Interviewer: The target is a bacterial two-component system response regulator.

Target sequence: MKKILCVDDEPGILKVVEVVFQLEGFEVHTALSGYEMFEKLQSLTPDIILLDVLMPGMDGFEVCQKLKAEKETEKIPVVMFSVRCDIKDVERATQAGACRHIPKPVGMDNLVQQIKEVLKEMEQES

Starting binder: QEERILERLRKLKREAEEALREADPEKARKVRRFKMNLEWVRELTMKAMEKGKDLGRVEELLAFFERFFREEILPQ

A model of the two together, with the target as the first chain:
């Protein structure tokens, strides 16, 4: 069972994403901020992180940079999921170390498929 | 159960659309995000009906958004 950690400051989006991925067979964990996410990572090793960009305090680019700067978390794939999806935002996500940038809104099946594709790619790299 | 879930979803979508027409810019942003989440609830409902399972989980999710609308969206 794959573990996904979903990080977003909006409770509504986290609730629907939680159910979507639970029904797809994931063990789902959620965080309302980058700070909460880092607390959970002390005792959780997710297989993938779904990360919003627009969050108060620590935004998703900073969160991703911090994840990639730490040995314990640098190998966890990070997928950005954000309303900020212009070319500059995609370049910033890539420079921060994210492996995908998925726009909001997107169809439910499209999001699930892209997450599964990333996980499949990670298996092939080992 | 299926027809009741669909009717509740349609009602909630209509209420959100009504709220949007009278909303100031901040409330309108909240309502639009809420409508986006409802679209995924609709997609989950259709998938659950096609599979013939998970309708209980979908109903719980719909109940969550019905409460969320009353408590977080509608208040003045």
């Amino acid at each position: 069972m794959k573990k996904i950690l979903c990080v977003d400051d909006e409770p509504g989006i986290l609730k629907v994403v939680e159910v979507v991925f639970q029904l797809e067979g994931f063990e789902v964990h959620t965080a309302l901020s980058g700070y909460e996410m880092f607390e959970k990572l002390q005792s959780l090793t997710p297989d993938i992180i779904l990360l919003d960009v627009l969050m108060p305090g620590m935004d998703g680019f900073e969160v991703c940079q911090k994840l990639k700067a730490e040995k314990e978390t640098e190998k966890i794939p990070v997928v950005m999921f954000s309303v900020r999806c212009d070319i500059k935002d995609v370049e910033r996500a890539t420079q921060a170390g994210a492996c995908r940038h998925i726009p909001k809104p997107v169809g439910m099946d499209n999001l699930v498929q892209q997450i599964k594709e990333v996980l499949k790619e990670m298996e092939q790299e080992s | 159960q299926e027809e009741r879930i669909l009717e509740r979803l349609r009602k909630l979508k209509r209420e959100a659309e009504e709220a949007l027409r009278e909303a100031d810019p901040e409330k309108a942003r909240k309502v639009r995000r809420f409508k986006m989440n409802l679209e995924w609830v609709r997609e989950l409902t259709m998938k659950a009906m096609e599979k013939g399972k998970d309708l209980g989980r979908v109903e719980e999710l719909l109940a969550f958004f019905e409460r969320f609308f009353r408590e977080e969206i509608l208040p003045q």

Designer: Every structure and outcome here is computed, with effects drawn from comparing predicted interfaces, not from measurement.

Interviewer: The first step puts valine in place of binder Arg33 in helix 2, and lysine, tryptophan and methionine in place of Leu61, Phe64 and Phe65 in helix 3. Arg33 pairs with target Glu10, and the others cover the target's Gly12, Lys15, Val16 and Val19. How would you categorise this?

Designer: As strongly affinity-reducing in the prediction. No reliable pose emerges. Losing a salt bridge while putting charge against valines may explain it.

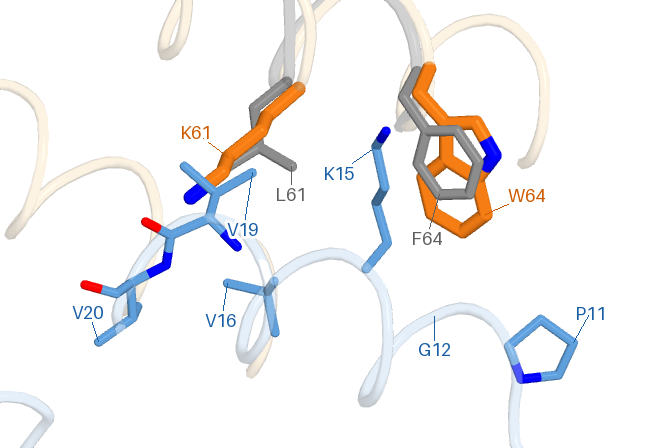
Lys61 and Trp64 overlaid on the earlier pose near target Lys15, Val16 and Val19, with old side chains gray, new ones orange and target residues blue. In every panel, a dashed line is a polar contact in that particular model; the text goes by what most predictions agree on, which may be fewer bonds.

Interviewer: Is arginine in place of Glu7, with leucine in place of Arg57, favourable? Glu7 in helix 1 has no steady contact, while Arg57 in helix 3 hydrogen-bonds to target Gln22 and touches Leu23.

Designer: No, it is predicted to be unfavourable. Arg7 stays out of contact. Leu57 still touches target Leu23 but cannot hydrogen-bond, which may contribute.

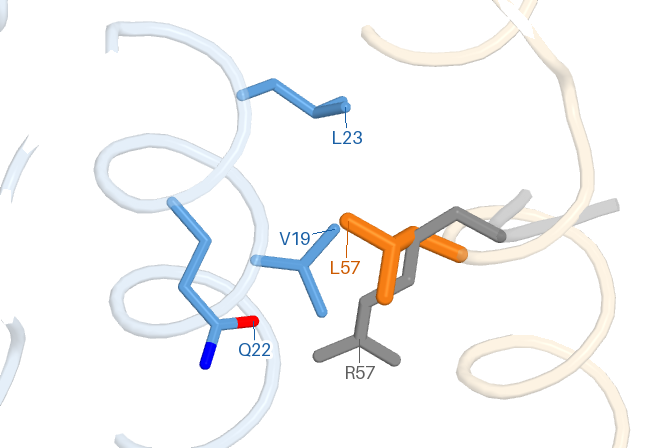
Leucine in place of Arg57, beside target Gln22 and Leu23.

Interviewer: Characterise leucine in place of Met36, valine in place of Glu43, glutamine in place of Lys47 and leucine in place of Phe64. On the target, Met36 touches Pro105, Glu43 bonds to Met108's backbone, Lys47 pairs with Glu24 and Asp109, and Phe64 touches Lys15.

Designer: Predicted binding suffers badly, and the binder's placement becomes uncertain. Removing helix 2's hydrogen bond and salt bridges is a plausible cause.

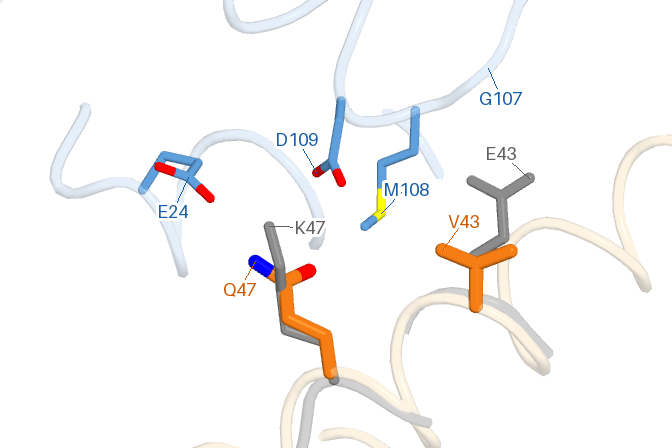
Gln47 and Val43 overlaid on the earlier pose near target Glu24, Met108 and Asp109.

Interviewer: Next come leucine, phenylalanine, isoleucine and tyrosine in place of Met36, Trp40, Leu44 and Phe64. Trp40 fills a hydrophobic target patch including Val16, Phe81 and Met108 and bonds to Val106's backbone, while Leu44 touches Val20 and Met108. What happens to the favourability of binding?

Designer: It goes down in the model. Phe40 covers less and loses the hydrogen bond, a likely cost. Leu36 loses target Pro105, Ile44 keeps only Val20, and Tyr64 stays on Lys15.

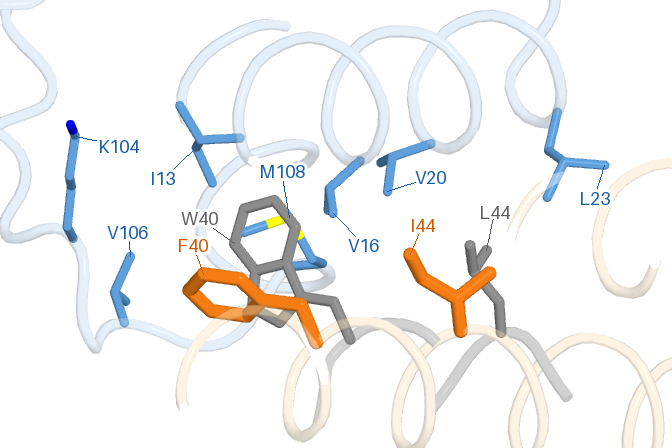
Phe40 and Ile44 near target Val16, Val20 and Met108.

Interviewer: Does binding go down with threonine, methionine, alanine and leucine in place of Met36, Leu44, Leu61 and Phe64? These hydrophobic residues rest on target Pro105, Val20, Val16 and Lys15, respectively.

Designer: Yes, it is expected to fall steeply, and no convincing complex forms. Disturbing packing on both helices at once may be too much.

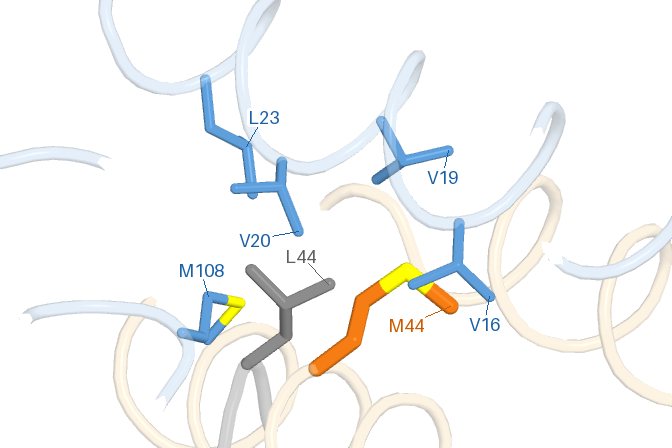
Methionine in place of Leu44, near target Val20 and Met108.

Interviewer: Categorise leucine in place of Ile5, histidine in place of Trp40, leucine in place of Arg57 and alanine in place of Leu61. Ile5 has no steady contact, Trp40 fills the hydrophobic patch, and the other two lie along the target helix from Lys15 to Leu23.

Designer: Affinity-enhancing by prediction, so this becomes the baseline. His40 touches target Val16 and Met108, Leu57 touches Gln22 and Leu23, and Ala61 touches Lys15. Phe64 gains target Pro11 and Phe65 gains Lys15. Smaller side chains may let helix 3 settle differently, but Leu57 and Ala61 also appear in losing variants, so context matters.

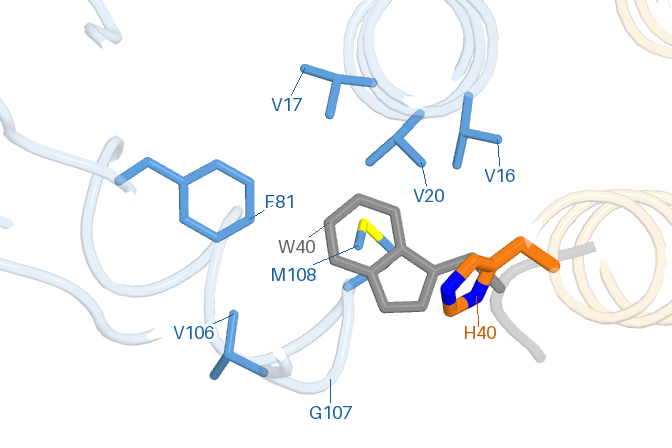
Histidine in place of Trp40, near target Val16, Phe81 and Met108.

Interviewer: Are methionine, phenylalanine, alanine and arginine in place of Arg33, Asn37, Leu57 and Phe65 favourable? Arg33 pairs with target Glu10, Leu57 touches Gln22 and Leu23, and Asn37 and Phe65 both rest on Gly12 and Val16.

Designer: No, the prediction is very unfavourable, with no dependable pose. The salt bridge is no longer possible, and Arg65 would bring positive charge near target Lys15. Either could matter.

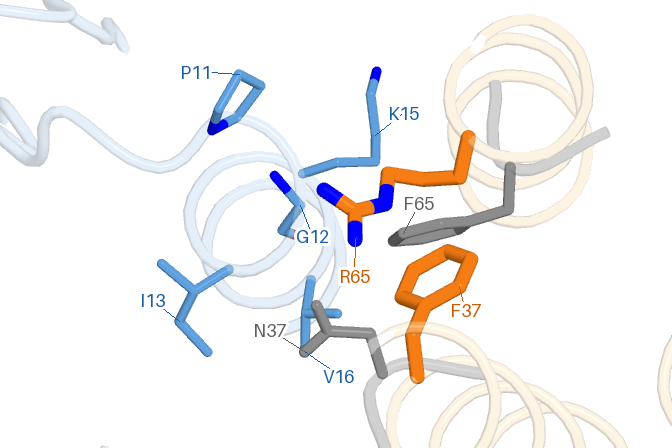
Arg65 and Phe37 overlaid on the earlier pose near target Gly12, Lys15 and Val16.

Interviewer: Characterise tyrosine, phenylalanine, valine and tryptophan in place of His40, Leu57, Phe64 and Phe65. Those currently touch the target around Met108, Leu23, Pro11 and Gly12, respectively.

Designer: Modelled binding suffers greatly, and the binder finds no clear position. The larger rings may crowd the interface, though that is a guess without a structure.

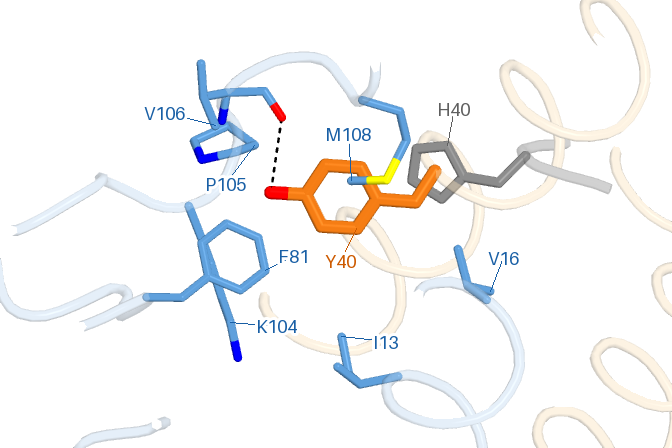
Tyrosine in place of His40, near target Val16, Phe81 and Met108.

Interviewer: How do asparagine, phenylalanine, aspartate and isoleucine in place of Leu57, Ala61, Phe64 and Phe65 affect favourability? This is helix 3's face against target Pro11, Gly12, Lys15 and Leu23.

Designer: It drops sharply in the prediction, again without a trustworthy pose. Polar groups at 57 and 64 and bulk at 61 probably spoil a face that fits by nonpolar packing.

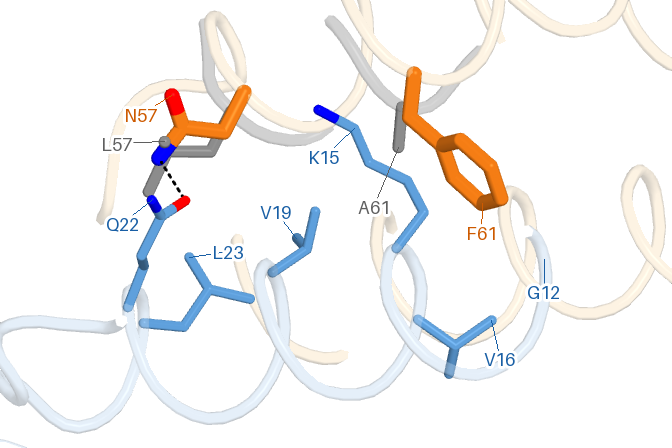
Phe61 and Asn57 near target Lys15, Val19 and Leu23.

Interviewer: Does binding fall with glutamate in place of Lys47 and tyrosine in place of Phe65? Lys47 pairs with target Asp109, and Phe65 covers Gly12, Lys15 and Val16.

Designer: Yes, the computed fall is large. Tyr65 keeps its packing and adds a hydrogen bond to target Gly12's backbone. Glu47 sets a negative charge beside target Asp109, making repulsion the likelier culprit.

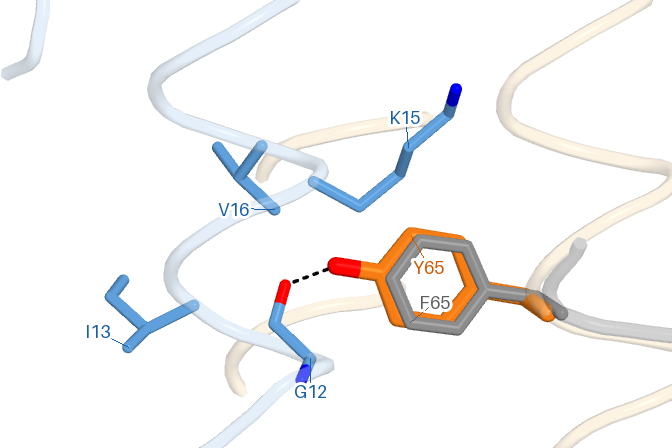
Tyrosine in place of Phe65, near target Gly12, Lys15 and Val16.

Interviewer: Categorise valine in place of Ala48 and arginine in place of Lys53. Ala48 in helix 2 has no steady contact, and Lys53 in the following loop bonds to target Leu23's backbone.

Designer: Predicted affinity-enhancing, and both join the baseline. Arg53 keeps that bond, Val48 reaches target Leu23, and Met36 regains Pro105. Extra hydrophobic cover on the leucine may help.

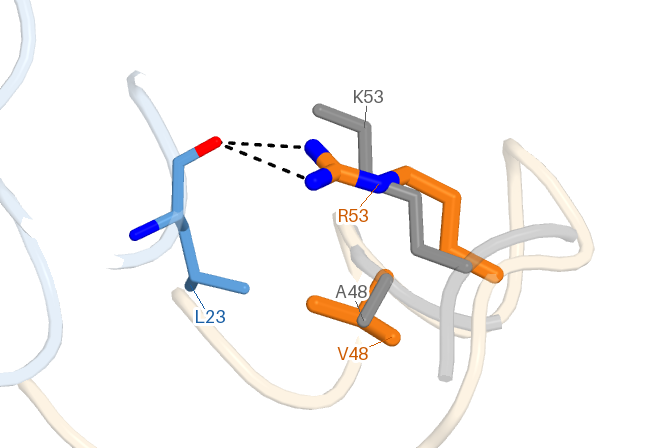
Arg53 and Val48 beside target Leu23.

Interviewer: Are glutamine, methionine, phenylalanine and tryptophan in place of Asn37, Arg53, Leu57 and Glu60 favourable? Asn37 touches target Gly12 and Val16, Arg53 and Leu57 hold Leu23, and Glu60 only grazes Lys15.

Designer: No, they are highly unfavourable in the model. The binder docks differently, with Phe57 and Trp60 around target Met108, Gln37 on Val19 and Met53 out of contact. The new rings seem to pull it into a poorer arrangement.

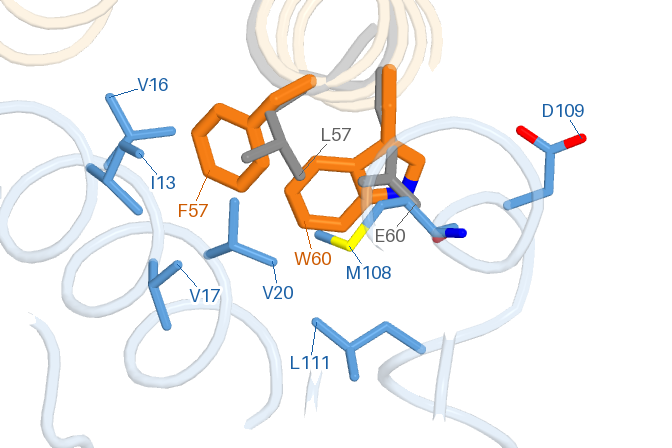
Phe57 and Trp60 near target Val16, Val20 and Met108, with the old binder overlaid on the new pose.

Interviewer: Characterise lysine, phenylalanine, isoleucine and aspartate in place of Arg33, His40, Val41 and Phe65. Arg33 now just brushes target Glu10, and Val41 brushes Val16. His40 touches Val16 and Met108, and Phe65 still covers Gly12, Lys15 and Val16.

Designer: Predicted binding suffers heavily. Lys33 pairs with target Glu10 and Asp52, and Phe40 and Ile41 pack against Val16. But Asp65 hardly reaches the target and Leu57 loses Gln22 and Leu23, so helix 3 probably loses its grip.

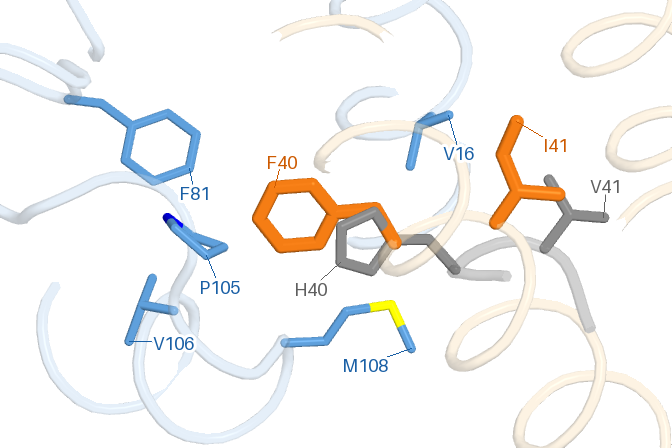
Phe40 and Ile41 near target Val16, Phe81 and Val106.

Interviewer: What happens to favourability with glutamate, lysine, isoleucine and aspartate in place of Ala19, Arg33, Met49 and Arg67? Only Arg33 reaches the target, lightly, at Glu10.

Designer: It goes up in the prediction, giving a new baseline. The pose shifts, and Lys33 forms salt bridges with target Asp8, Asp9 and Asp52, the acidic cluster typical of a response regulator's phosphorylation site. Its compact charged tip probably suits that pocket. The other replacements make no steady contact but could act indirectly, and the previous step shows that Lys33 guarantees nothing.

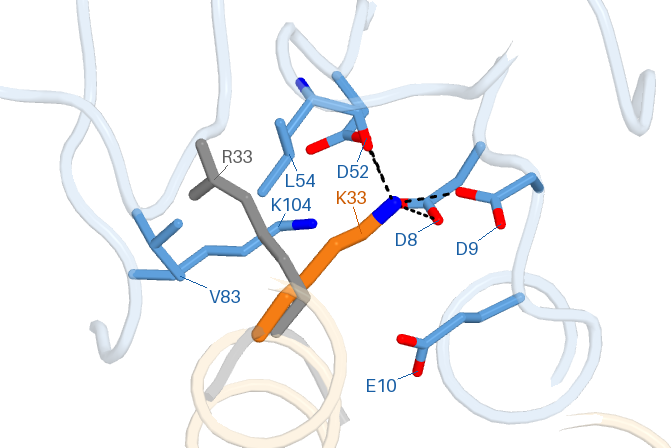
Lysine in place of Arg33 near target Asp8, Asp9 and Asp52, with the old binder overlaid on the new pose.

Interviewer: Does binding decline with tyrosine in place of Lys47 and alanine in place of Glu60? Lys47 pairs with target Glu24 and Asp109, and Glu60 now pairs with Lys15.

Designer: Yes, a large decline is predicted. Tyr47 hydrogen-bonds to target Glu24 and packs against Met108 and Asp109, while Ala60 scarcely meets Lys15. Lys33 also trades the aspartate cluster for Glu10, suggesting that the outer charge pairs help hold it in the pocket.

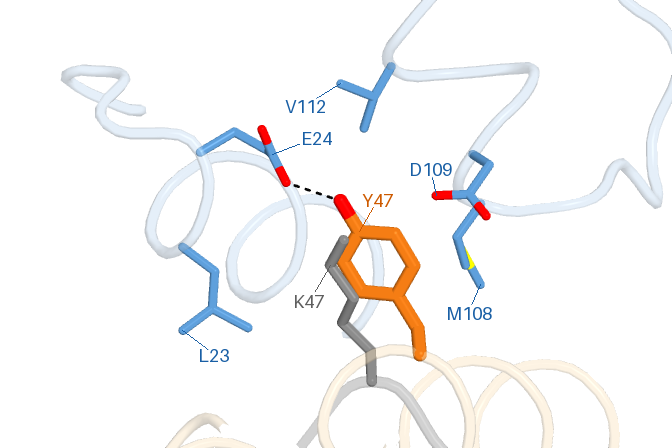
Tyrosine in place of Lys47, near target Glu24, Met108 and Asp109.

Interviewer: Categorise arginine, leucine, glutamate and tyrosine in place of His40, Met46, Lys51 and Phe68. His40 now nestles among target Ile13, Phe81 and Met108, bonding to Val106's backbone. Met46 has no steady contact, Lys51 touches Leu23, and Phe68 touches Glu10 and Pro11.

Designer: Affinity-reducing, as modelled. The pose shifts, Arg40 touches target Val16 and bonds to Lys104's backbone, and the other new residues make no steady contact. Lys33 again leaves the aspartates. A long, charged arginine probably fits histidine's largely hydrophobic niche poorly.

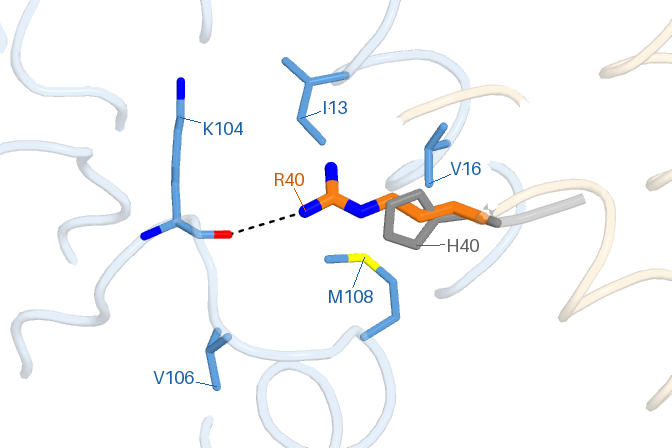
Arginine in place of His40 near target Val16 and Lys104, with the old binder overlaid on the new pose.

Interviewer: Are methionine, asparagine, phenylalanine and glutamine in place of Lys33, Lys51, Leu57 and Phe64 favourable? Lys33 sits among the target's aspartates, and the others touch Leu23, Val19, and Pro11 with Lys15, respectively.

Designer: No, they are predicted to be very unfavourable. Asn51 and Phe57 keep their contacts, and Gln64 keeps only target Pro11. Met33 still packs against target Leu54 and Val83 but cannot form salt bridges, probably the main loss.

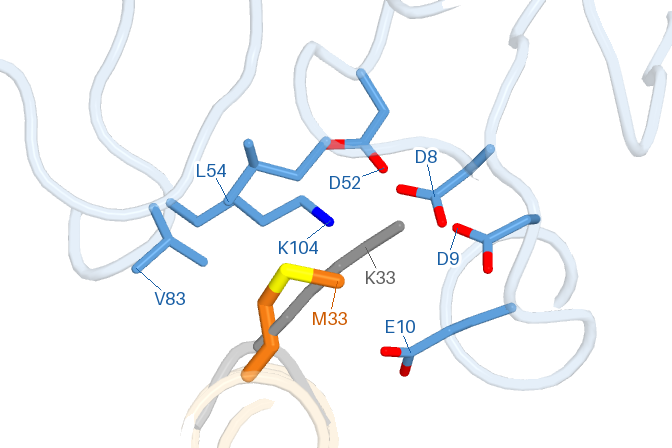
Methionine in place of Lys33, near target Asp8, Asp9 and Asp52.

Interviewer: Which design is best overall?

Designer: The baseline carrying Leu5, Glu19, Lys33, His40, Val48, Ile49, Arg53, Leu57, Ala61 and Asp67. Its modelled interface is confident, and it is predicted to bind far better than the start.

Final binder: QEERLLERLRKLKREAEEELREADPEKARKVRKFKMNLEHVRELTMKVIEKGRDLGLVEEALAFFEDFFREEILPQ

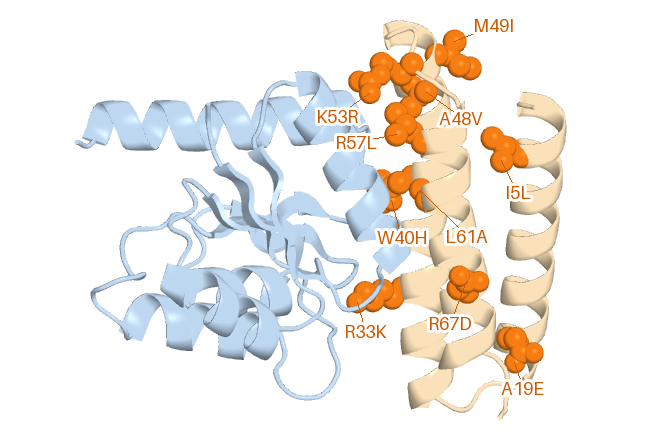
The whole final complex, with the target pale blue, the binder pale orange and side chains that differ from the start as orange spheres.

Interviewer: What does this target want from a binder?

Designer: The predictions favour complementary charges around a closely fitted core. Binder helix 2 offers Lys33 to the target's aspartate cluster, Lys47 to Glu24 and Asp109, and Asn37 for hydrogen bonds to Glu10 and Lys104. At 40, histidine combines a compact ring with a bond to the target's backbone.

Helix 3 pairs Glu60 with target Lys15, keeps 61 small, and lays Phe64, Phe65 and Phe68 along the target from Glu10 to Val16. Binder Leu44 and Leu57 cover target Val19, while Lys51 and Arg53 rest against Leu23.

The predictions argue against removing the positive charge at 33 or 47, replacing Phe64 or Phe65, or putting an aromatic ring at 57. Since replacements always come in groups, each of these preferences remains an inference.